User: The target is a DUF982 domain-containing protein from an unclassified Mesorhizobium, and the sequence may be one domain of it. The binder is a nanobody. Numbering runs straight along each chain as shown, not by an antibody scheme.
Target: MRCFSSPIYVRTDRPGLRHGVNHVKEAAEQLRKWSKRGPRWHKAMTLCQSALEGDPIDSQIVRKAFEAAAKEADMLFPSD
Starting nanobody: EVQLVESGGGLVQAGGSLRLSCVASGIDIENRMLAWYRQPPGNERDWVATIYGDRTDYADSVKGRFTVSRDNAKNTLYLQMNSLEPEDTATYYCWDDREWIWGQGTLVTVSS

Computed backbone of the complex, before any changes:
């Protein structure tokens, strides 16, 4: 399982607590939970699904798309 | 055993229209999110349109030209494509959010 170069931290249902997303499967699980699904959500979904289906996708491309989807959905947990 | 089967693609001249169909089996399309995507030759799959209940949403590049709809009795999703441009050339796929499953795709070629 290929990991992201560093985690993407997302909000949880508990204020102040974060969840670190470290790889494509975790990113896909998060995308399924989110109700705000704009263009960046759809891009991240297609990349995650392609990678899960075995296509040779660079995990950093998935990471970048997932971060954009998280920001779009207001789910990104700020670092520092 | 969920299957999505797209049809209706073909060669059309710029300015023309096509209607794509996606027949679903193994699921009931009512009350679930379904979407159309397209993959231009040599490029990534791009989102086109979403339908969920009475709500529809569209990528900016197709707003006003494309309309997504469904017929629950026929378990079929449609994409009406008007004012087609050569940049709309792609393989079009329908997609189900619950199962995360694609159809086989249907090729649309828009000639100038």
């Amino acid at each position: 399982m290929r990991c992201f170069s560093s985690p993407i931290y997302v909000r949880t249902d508990r204020p102040g607590l974060r969840h670190g997303v470290n790889h494509v499967k975790e990113a896909a699980e998060q995308l399924r939970k989110w109700s705000k699904r704009g263009p960046r959500w759809h891009k991240a979904m297609t990349l995650c699904q392609s990678a899960l289906e075995g296509d040779p996708i660079d995990s950093q491309i998935v990471r970048k798309a997932f971060e954009a989807a998280a920001k779009e959905a207001d789910m990104l947990f700020p670092s520092d | 055993e969920v299957q999505l089967v797209e049809s209706g693609g073909g060669l059309v001249q710029a300015g023309g229209s096509l209607r794509l169909s996606c027949v679903a089996s193994g699921i009931d399309i009512e009350n679930r999110m379904l979407a159309w995507y397209r993959q231009p030759p040599g490029n990534e799959r791009d989102w086109v349109a979403t339908i969920y209940g009475d709500r529809t949403d569209y990528a900016d590049s197709v707003k006003g030209r494309f309309t997504v709809s469904r017929d629950n009795a026929k378990n079929t999703l449609y994409l009406q494509m008007n004012s087609l441009e050569p940049e709309d050339t792609a393989t079009y796929y329908c997609w189900d959010d619950r199962e995360w499953i694609w159809g086989q795709g249907t090729l649309v070629t828009v000639s100038s």
Where does the nanobody sit?

Expert: On a mostly helical surface. Target residues Ala28, Arg32, Pro39, Trp41, His42, Met45, Thr46 and Gln49 lie in helices, with Arg37 in a loop. It mixes greasy and aromatic patches with positive charge. Binder CDR3 does much of the work: Trp95 and Trp100 cover Met45 and its neighbors, while Asp97 forms a salt bridge with Arg37. Met33 in CDR1 and framework residues Tyr37, Trp47 and Trp102 add contacts.

User: How are the mutants judged?

Expert: Both the structures and the changes in binding are computed by a model that scores predicted interfaces; nothing here is measured, and whether any design really binds is unknown. Each mutant is compared with the working design, and its replacements are kept only if it ranks higher.

User: Start with Thr50→Asn in CDR2 together with Trp100→Asn in CDR3.

Expert: This double mutant ranks far lower. Thr50 only grazes target His42, but Trp100 lies against Ala28, Arg32, Met45 and Gln49, and its backbone hydrogen-bonds to Gln49. The model finds no reliable placement for the mutant, so no new contacts can be read. Losing the broad indole at position 100 probably matters, though the pair can't be separated here.

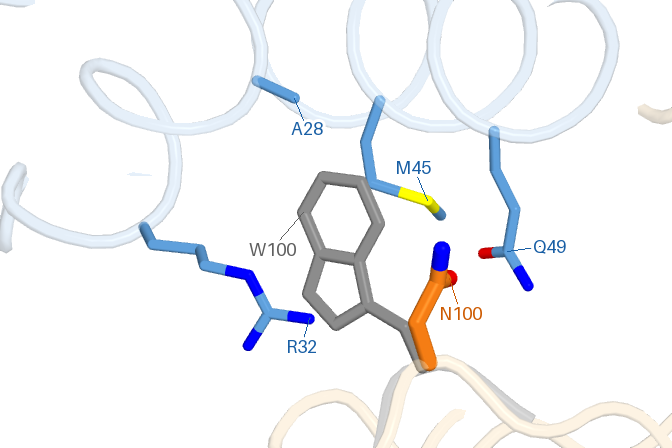
Trp100→Asn laid onto the earlier pose, with the old side chain gray, the new one orange and target residues Ala28, Arg32, Met45 and Gln49 blue. Here and below, any dashes link polar atoms that lie close in one sampled model; the text goes by what most predictions agree on, which may be fewer bonds.

User: What about Met33→Val in CDR1 with Trp100→Leu?

Expert: It is expected to reduce affinity sharply. Met33 touches target Arg37 and Trp41, and Trp100 has the contacts just described. With both replaced, the predicted interface is no longer dependable. Both new side chains are greasy but smaller, which suggests that hydrophobicity alone doesn't fill this surface. Which replacement costs more is unclear.

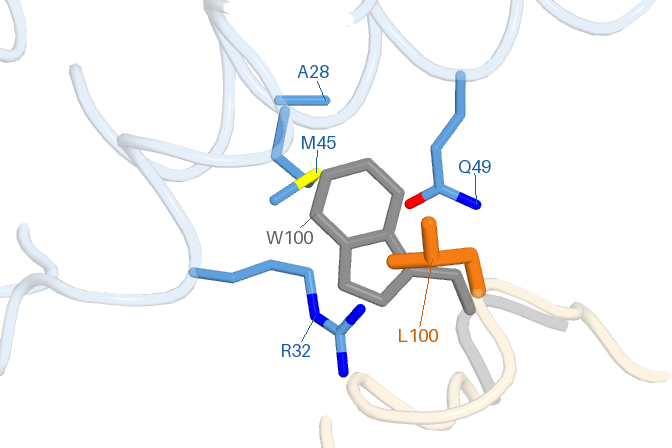
Trp100→Leu beside target residues Ala28, Arg32, Met45 and Gln49.

User: Now Trp95→Ser, alone, in CDR3.

Expert: The mutant ranks far lower. Trp95 rests on target Trp41 and Met45 and hydrogen-bonds to Gln49. Serine is polar and tiny, so it likely leaves the greasy part of that surface uncovered. The model gives no trustworthy pose to show what replaces those contacts.

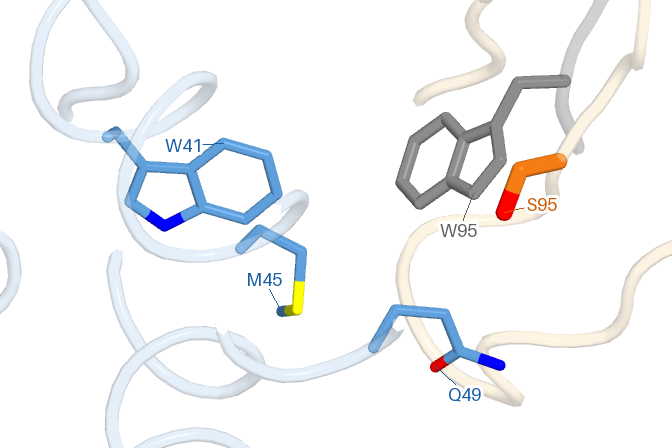
Trp95→Ser beside target residues Trp41, Met45 and Gln49.

User: Try Met33→Glu in CDR1 and Glu99→Thr in CDR3.

Expert: Predicted affinity falls steeply. Met33 sits against Arg37 and Trp41 of the target; Glu99 makes only slight contact with Arg32. On paper, a glutamate at 33 might attract Arg37, but the model can't place this mutant with any certainty. One possible cost is putting a charge where a greasy side chain met Trp41, yet the second replacement leaves that unproven.

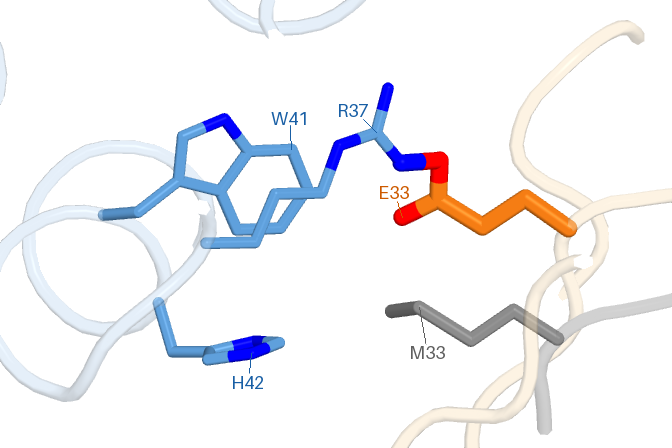
Met33→Glu beside target residues Arg37, Trp41 and His42.

User: Next, Trp95→Leu with Arg98→Gln, both in CDR3.

Expert: This one ranks far lower. Trp95 covers Trp41 and Met45 and bonds to Gln49, whereas Arg98 reaches target Arg32 through its backbone, not its side chain. No reliable interface remains to compare. Leucine keeps the greasiness of position 95 but loses size and aromaticity, a likely part of the problem; the share due to Arg98→Gln is unknown.

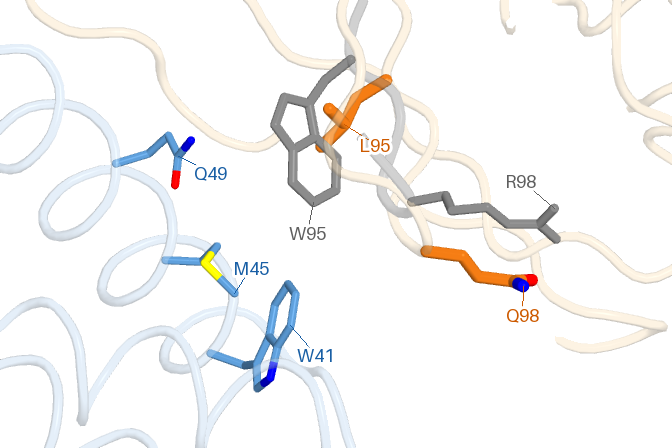
Trp95→Leu and Arg98→Gln, with target residues Trp41, Met45 and Gln49.

User: Suppose position 95 stays aromatic: Trp95→Tyr, with Glu99→Trp.

Expert: The pair is expected to reduce affinity by a wide margin. Tyrosine is aromatic and polar, so it could in principle replace some of Trp95's contacts with Trp41, Met45 and Gln49. The model nevertheless loses its grip on the pose. Tyrosine is smaller than tryptophan, but the bulky new residue at 99, formerly a light neighbor of Arg32, may be just as much to blame.

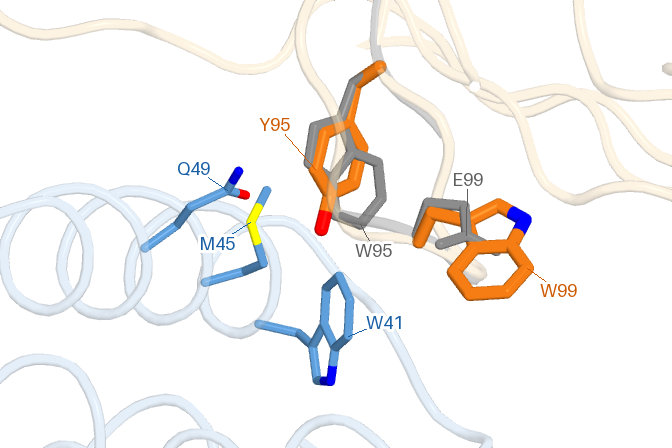
Trp95→Tyr and Glu99→Trp laid onto the earlier pose near target residues Trp41, Met45 and Gln49.

User: And Arg98→Tyr by itself?

Expert: It ranks far lower. The contacts don't readily explain this: Arg98's listed bond to target Arg32 comes from its backbone, which tyrosine also has. The side chain may influence how the loop is held, but with no dependable mutant pose, that is only a guess.

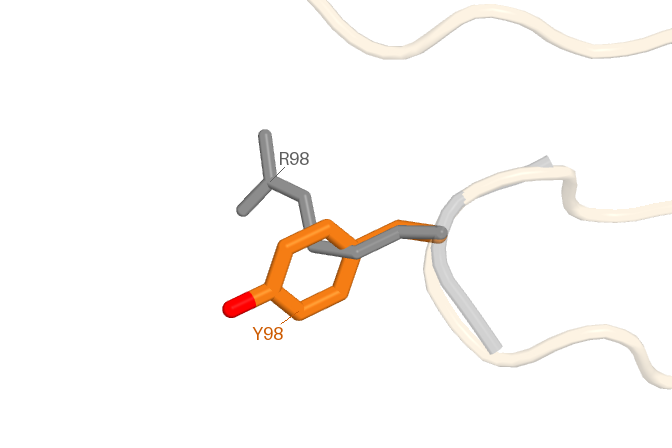
Arg98→Tyr laid onto the earlier pose, where no target residue is close enough to be drawn.

User: Take Trp100→Ser alone.

Expert: The mutant ranks lower, by a plain rather than a large margin. Trp100 covers Ala28, Arg32, Met45 and Gln49 on the target, and serine is far too small to span them. That loss of surface is the likely reason, though the model offers no firm placement for the mutant.

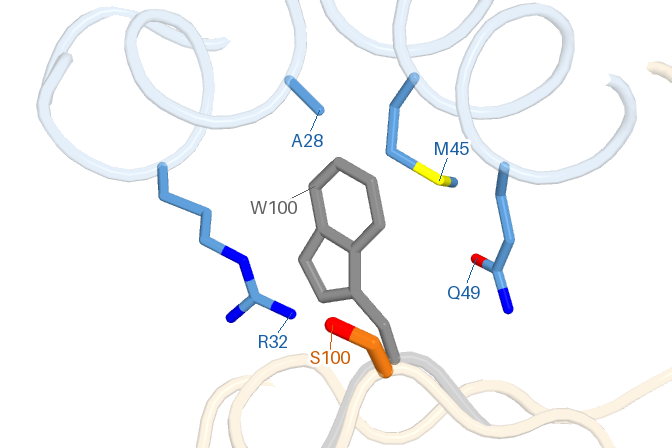
Trp100→Ser laid onto the earlier pose near target residues Ala28, Arg32, Met45 and Gln49.

User: Would a longer polar side chain serve there, as in Trp100→Gln?

Expert: Predicted affinity drops a great deal. Glutamine is longer than serine and can hydrogen-bond, but it lacks tryptophan's broad aromatic face, which probably suits Met45 and Ala28 better. None of the original contacts can be confirmed, since the predicted pose is unreliable.

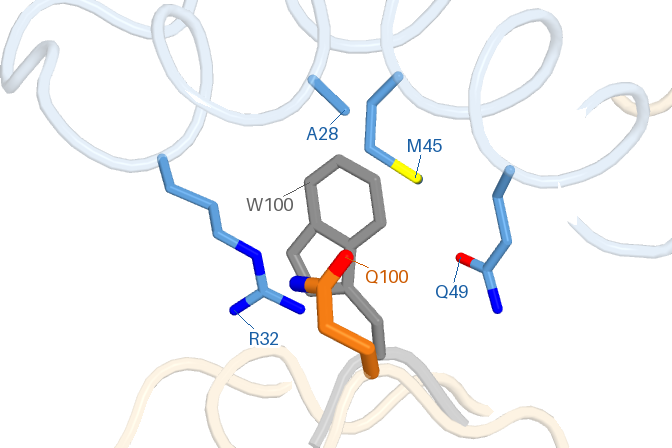
Trp100→Gln laid onto the earlier pose near target residues Ala28, Arg32, Met45 and Gln49.

User: Then Trp100→Arg, which is both long and charged?

Expert: It ranks far lower. Arginine has reach, but it brings positive charge to a spot beside target Arg32, where repulsion is a reasonable suspicion. Here too the model can't settle the nanobody on the surface.

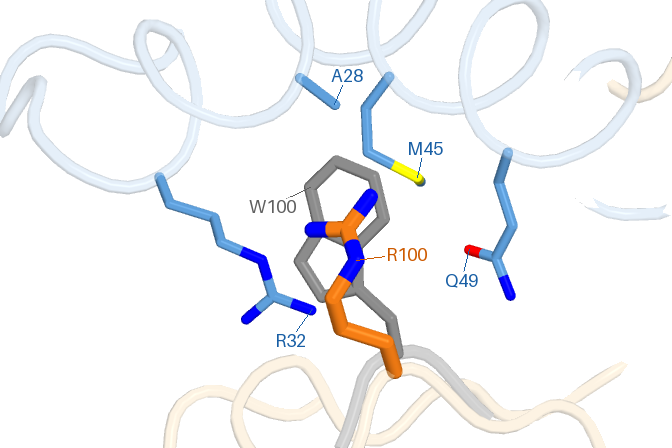
Trp100→Arg laid onto the earlier pose near target residues Ala28, Arg32, Met45 and Gln49.

User: Turn to the acidic residues of CDR3: Asp97→Leu with Glu99→Leu.

Expert: This mutant is expected to reduce affinity severely. Asp97 forms a salt bridge with target Arg37, while Glu99 lies loosely near Arg32. Leucine can't pair with a positive charge, so losing the salt bridge is a plausible cause, although both acids vanish together. No new contacts can be trusted.

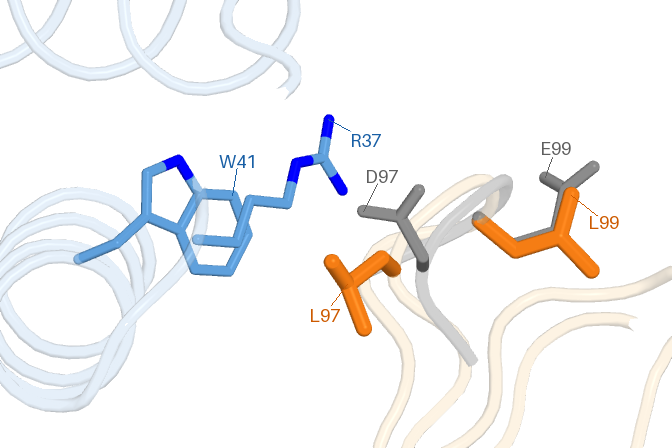
Asp97→Leu and Glu99→Leu laid onto the earlier pose near target residues Arg37 and Trp41.

User: Now Trp95→Leu with Ile101→Leu.

Expert: The double mutant ranks far lower. Ile101 merely brushes target Gln49, and leucine is much like isoleucine, so the smaller, non-aromatic residue at 95 is the likelier culprit. That remains an inference: the pair was scored together, and its pose is uncertain.

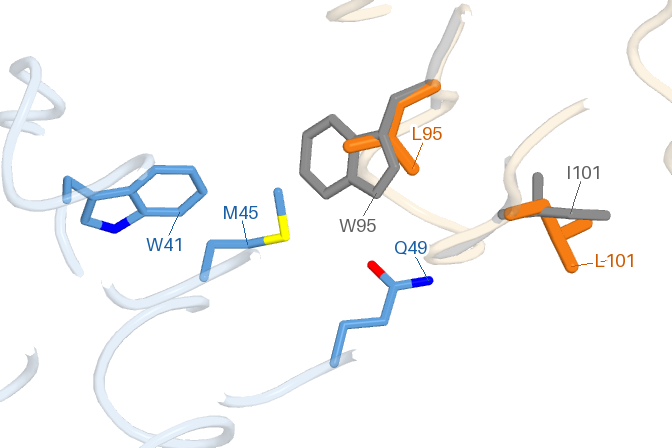
Trp95→Leu and Ile101→Leu laid onto the earlier pose near target residues Trp41, Met45 and Gln49.

User: What of Asp97→Ser and Glu99→Asn, which keep both positions polar?

Expert: Affinity is again predicted to fall heavily. Serine and asparagine can hydrogen-bond, but neither carries the negative charge that Asp97 offers Arg37. Polarity without charge therefore seems a poor substitute, with the caveat that two residues change and the model finds no solid interface.

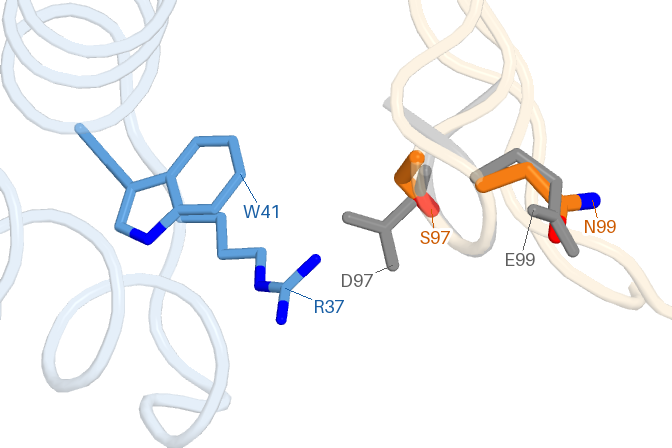
Asp97→Ser and Glu99→Asn laid onto the earlier pose near target residues Arg37 and Trp41.

User: Combine Thr50→Glu in CDR2 with Arg98→Tyr in CDR3.

Expert: It ranks far lower. Glutamate at 50 would bring negative charge near His42 and Arg37, which sounds favorable, but the placement isn't reliable enough to show any such contact. Arg98→Tyr alone already ranks far lower, so this result says little about Glu50 itself.

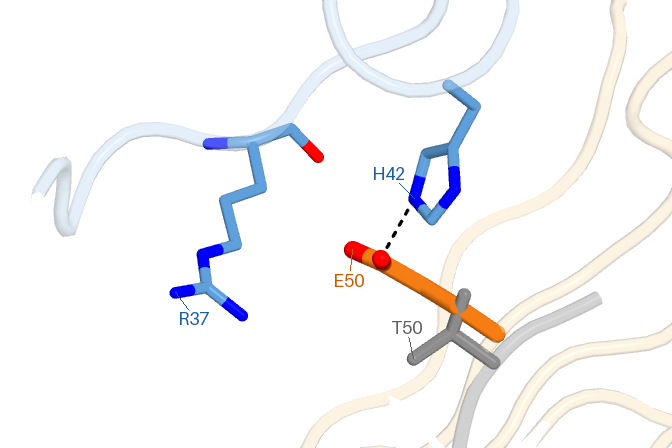
Thr50→Glu beside target residues Arg37 and His42.

User: Position 50 again, by itself: Thr50→His.

Expert: This mutant ranks higher, and it becomes the working design. Thr50 barely met His42; His50 lies against both Arg37 and His42 and hydrogen-bonds to His42. Its larger, polar aromatic ring probably suits this corner better. Elsewhere, Met33 gains contact with His42 and Trp100 with Leu52, while Tyr37 and Trp102 lose Met45 and Arg98 loses its backbone bond to Arg32. The prediction favors the exchange overall.

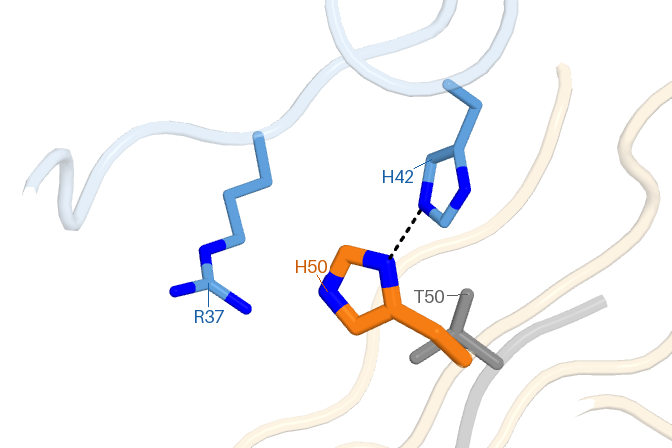
Thr50→His beside target residues Arg37 and His42.

User: With His50 in place, try Asp97→Thr.

Expert: Expect much weaker predicted affinity. Asp97 holds its salt bridge to target Arg37, and threonine, close in size but uncharged, can't make one. As a single replacement, this points more directly to the charge at 97. The mutant has no dependable pose.

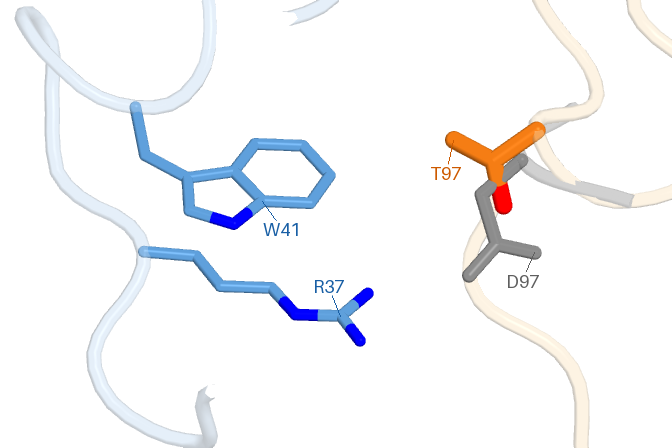
Asp97→Thr laid onto the earlier pose near target residues Arg37 and Trp41.

User: And Asp97→Ala, also on the His50 design?

Expert: It ranks far lower. Alanine removes the acid and adds nothing that could pair with Arg37, so the lost salt bridge is again the natural suspect. The model can't define what contacts remain.

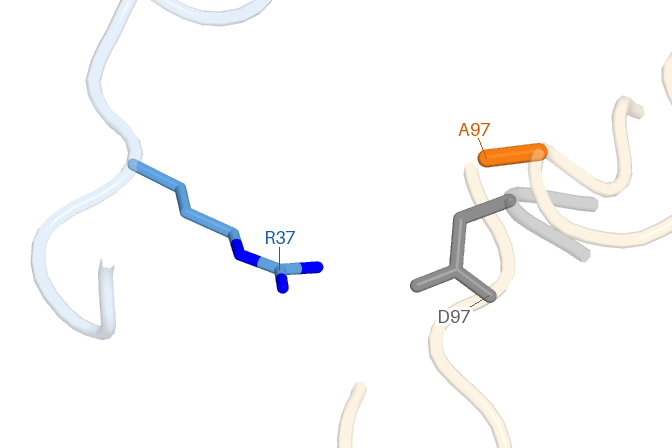
Asp97→Ala laid onto the earlier pose near target residue Arg37.

User: Now Tyr52→Asn in CDR2 and Asp97→Glu in CDR3, together.

Expert: The pair is expected to enhance affinity, and both replacements join the working design. Residue 52 touches Arg37 only lightly before and after. Glu97 keeps the salt bridge to Arg37, adds one to Arg32, and gains a backbone hydrogen bond to Arg32; Met33 loses its contact with His42. Glutamate's longer acidic side chain may help it engage both arginines, but the gain belongs to the pair, as neither replacement is scored alone.

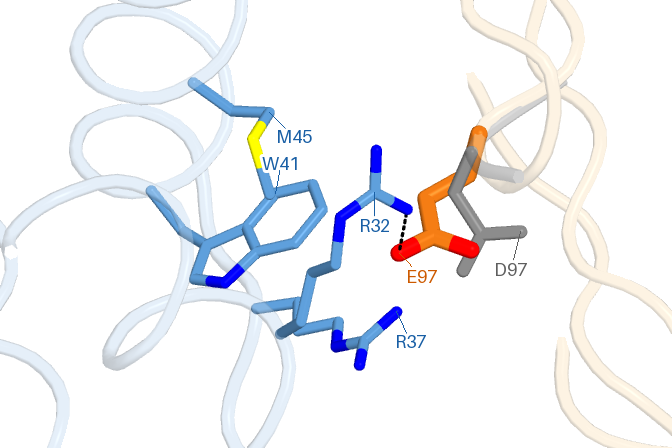
Asp97→Glu beside target residues Arg32, Arg37, Trp41 and Met45.

User: On that design, what does Trp95→Val do?

Expert: It ranks far lower. Trp95 now covers Trp41, Met45 and Thr46 and bonds to Gln49. Valine is greasy but much smaller and can't form a side-chain hydrogen bond, so it probably leaves much of that surface bare. The predicted placement is lost, and the working design stands.

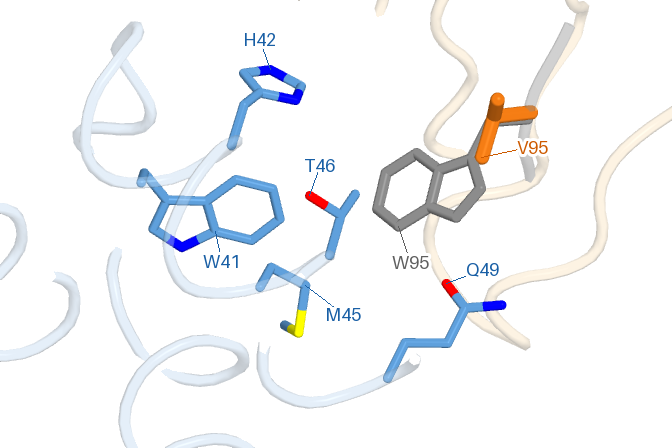
Trp95→Val laid onto the earlier pose near target residues Trp41, His42, Met45, Thr46 and Gln49.

User: Which design is the overall best, then?

Expert: The one carrying Thr50→His, Tyr52→Asn and Asp97→Glu. It ranks far higher than the start, with a confidently predicted interface.
Final nanobody: EVQLVESGGGLVQAGGSLRLSCVASGIDIENRMLAWYRQPPGNERDWVAHINGDRTDYADSVKGRFTVSRDNAKNTLYLQMNSLEPEDTATYYCWDEREWIWGQGTLVTVSS

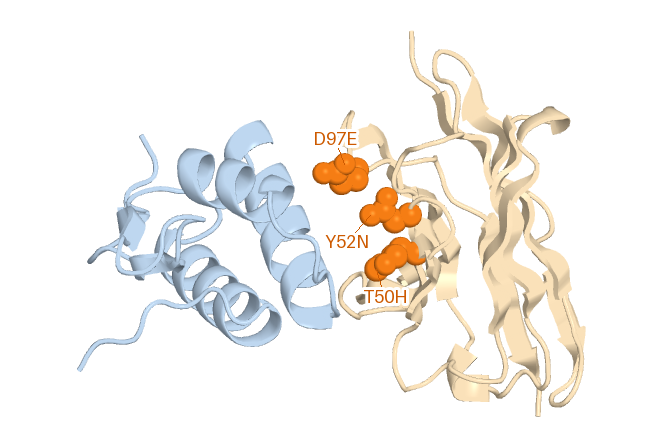
The whole final complex, with the target pale blue, the nanobody pale orange and the side chains that differ from the start shown as orange spheres.

User: What does this target want from a binder?

Expert: The predictions favor large aromatics at two CDR3 positions. Trp95 serves Trp41, Met45, Thr46 and Gln49; Trp100 serves Ala28, Arg32, Met45, Gln49 and Leu52. Serine or valine alone at 95, and serine, glutamine or arginine alone at 100, all rank lower. Tyrosine at 95 is less clear, having been tried only alongside Glu99→Trp.

Position 97 wants a negative charge facing Arg37 and, with glutamate, Arg32. Threonine and alanine each fare far worse there; glutamate looks promising, but its gain is shared with Tyr52→Asn. At 50, histidine is favored for its contacts with Arg37 and His42, while asparagine and glutamate appear only in mixed mutants.

Keep Arg98 unless there is good reason to change it: tyrosine alone ranks far lower, for reasons the contacts don't reveal. Met33 contacts Arg37 and Trp41, but its own importance is unsettled, as is that of Glu99, because both change only in company. Above all, avoid shrinking the two tryptophans or neutralizing the acid at 97.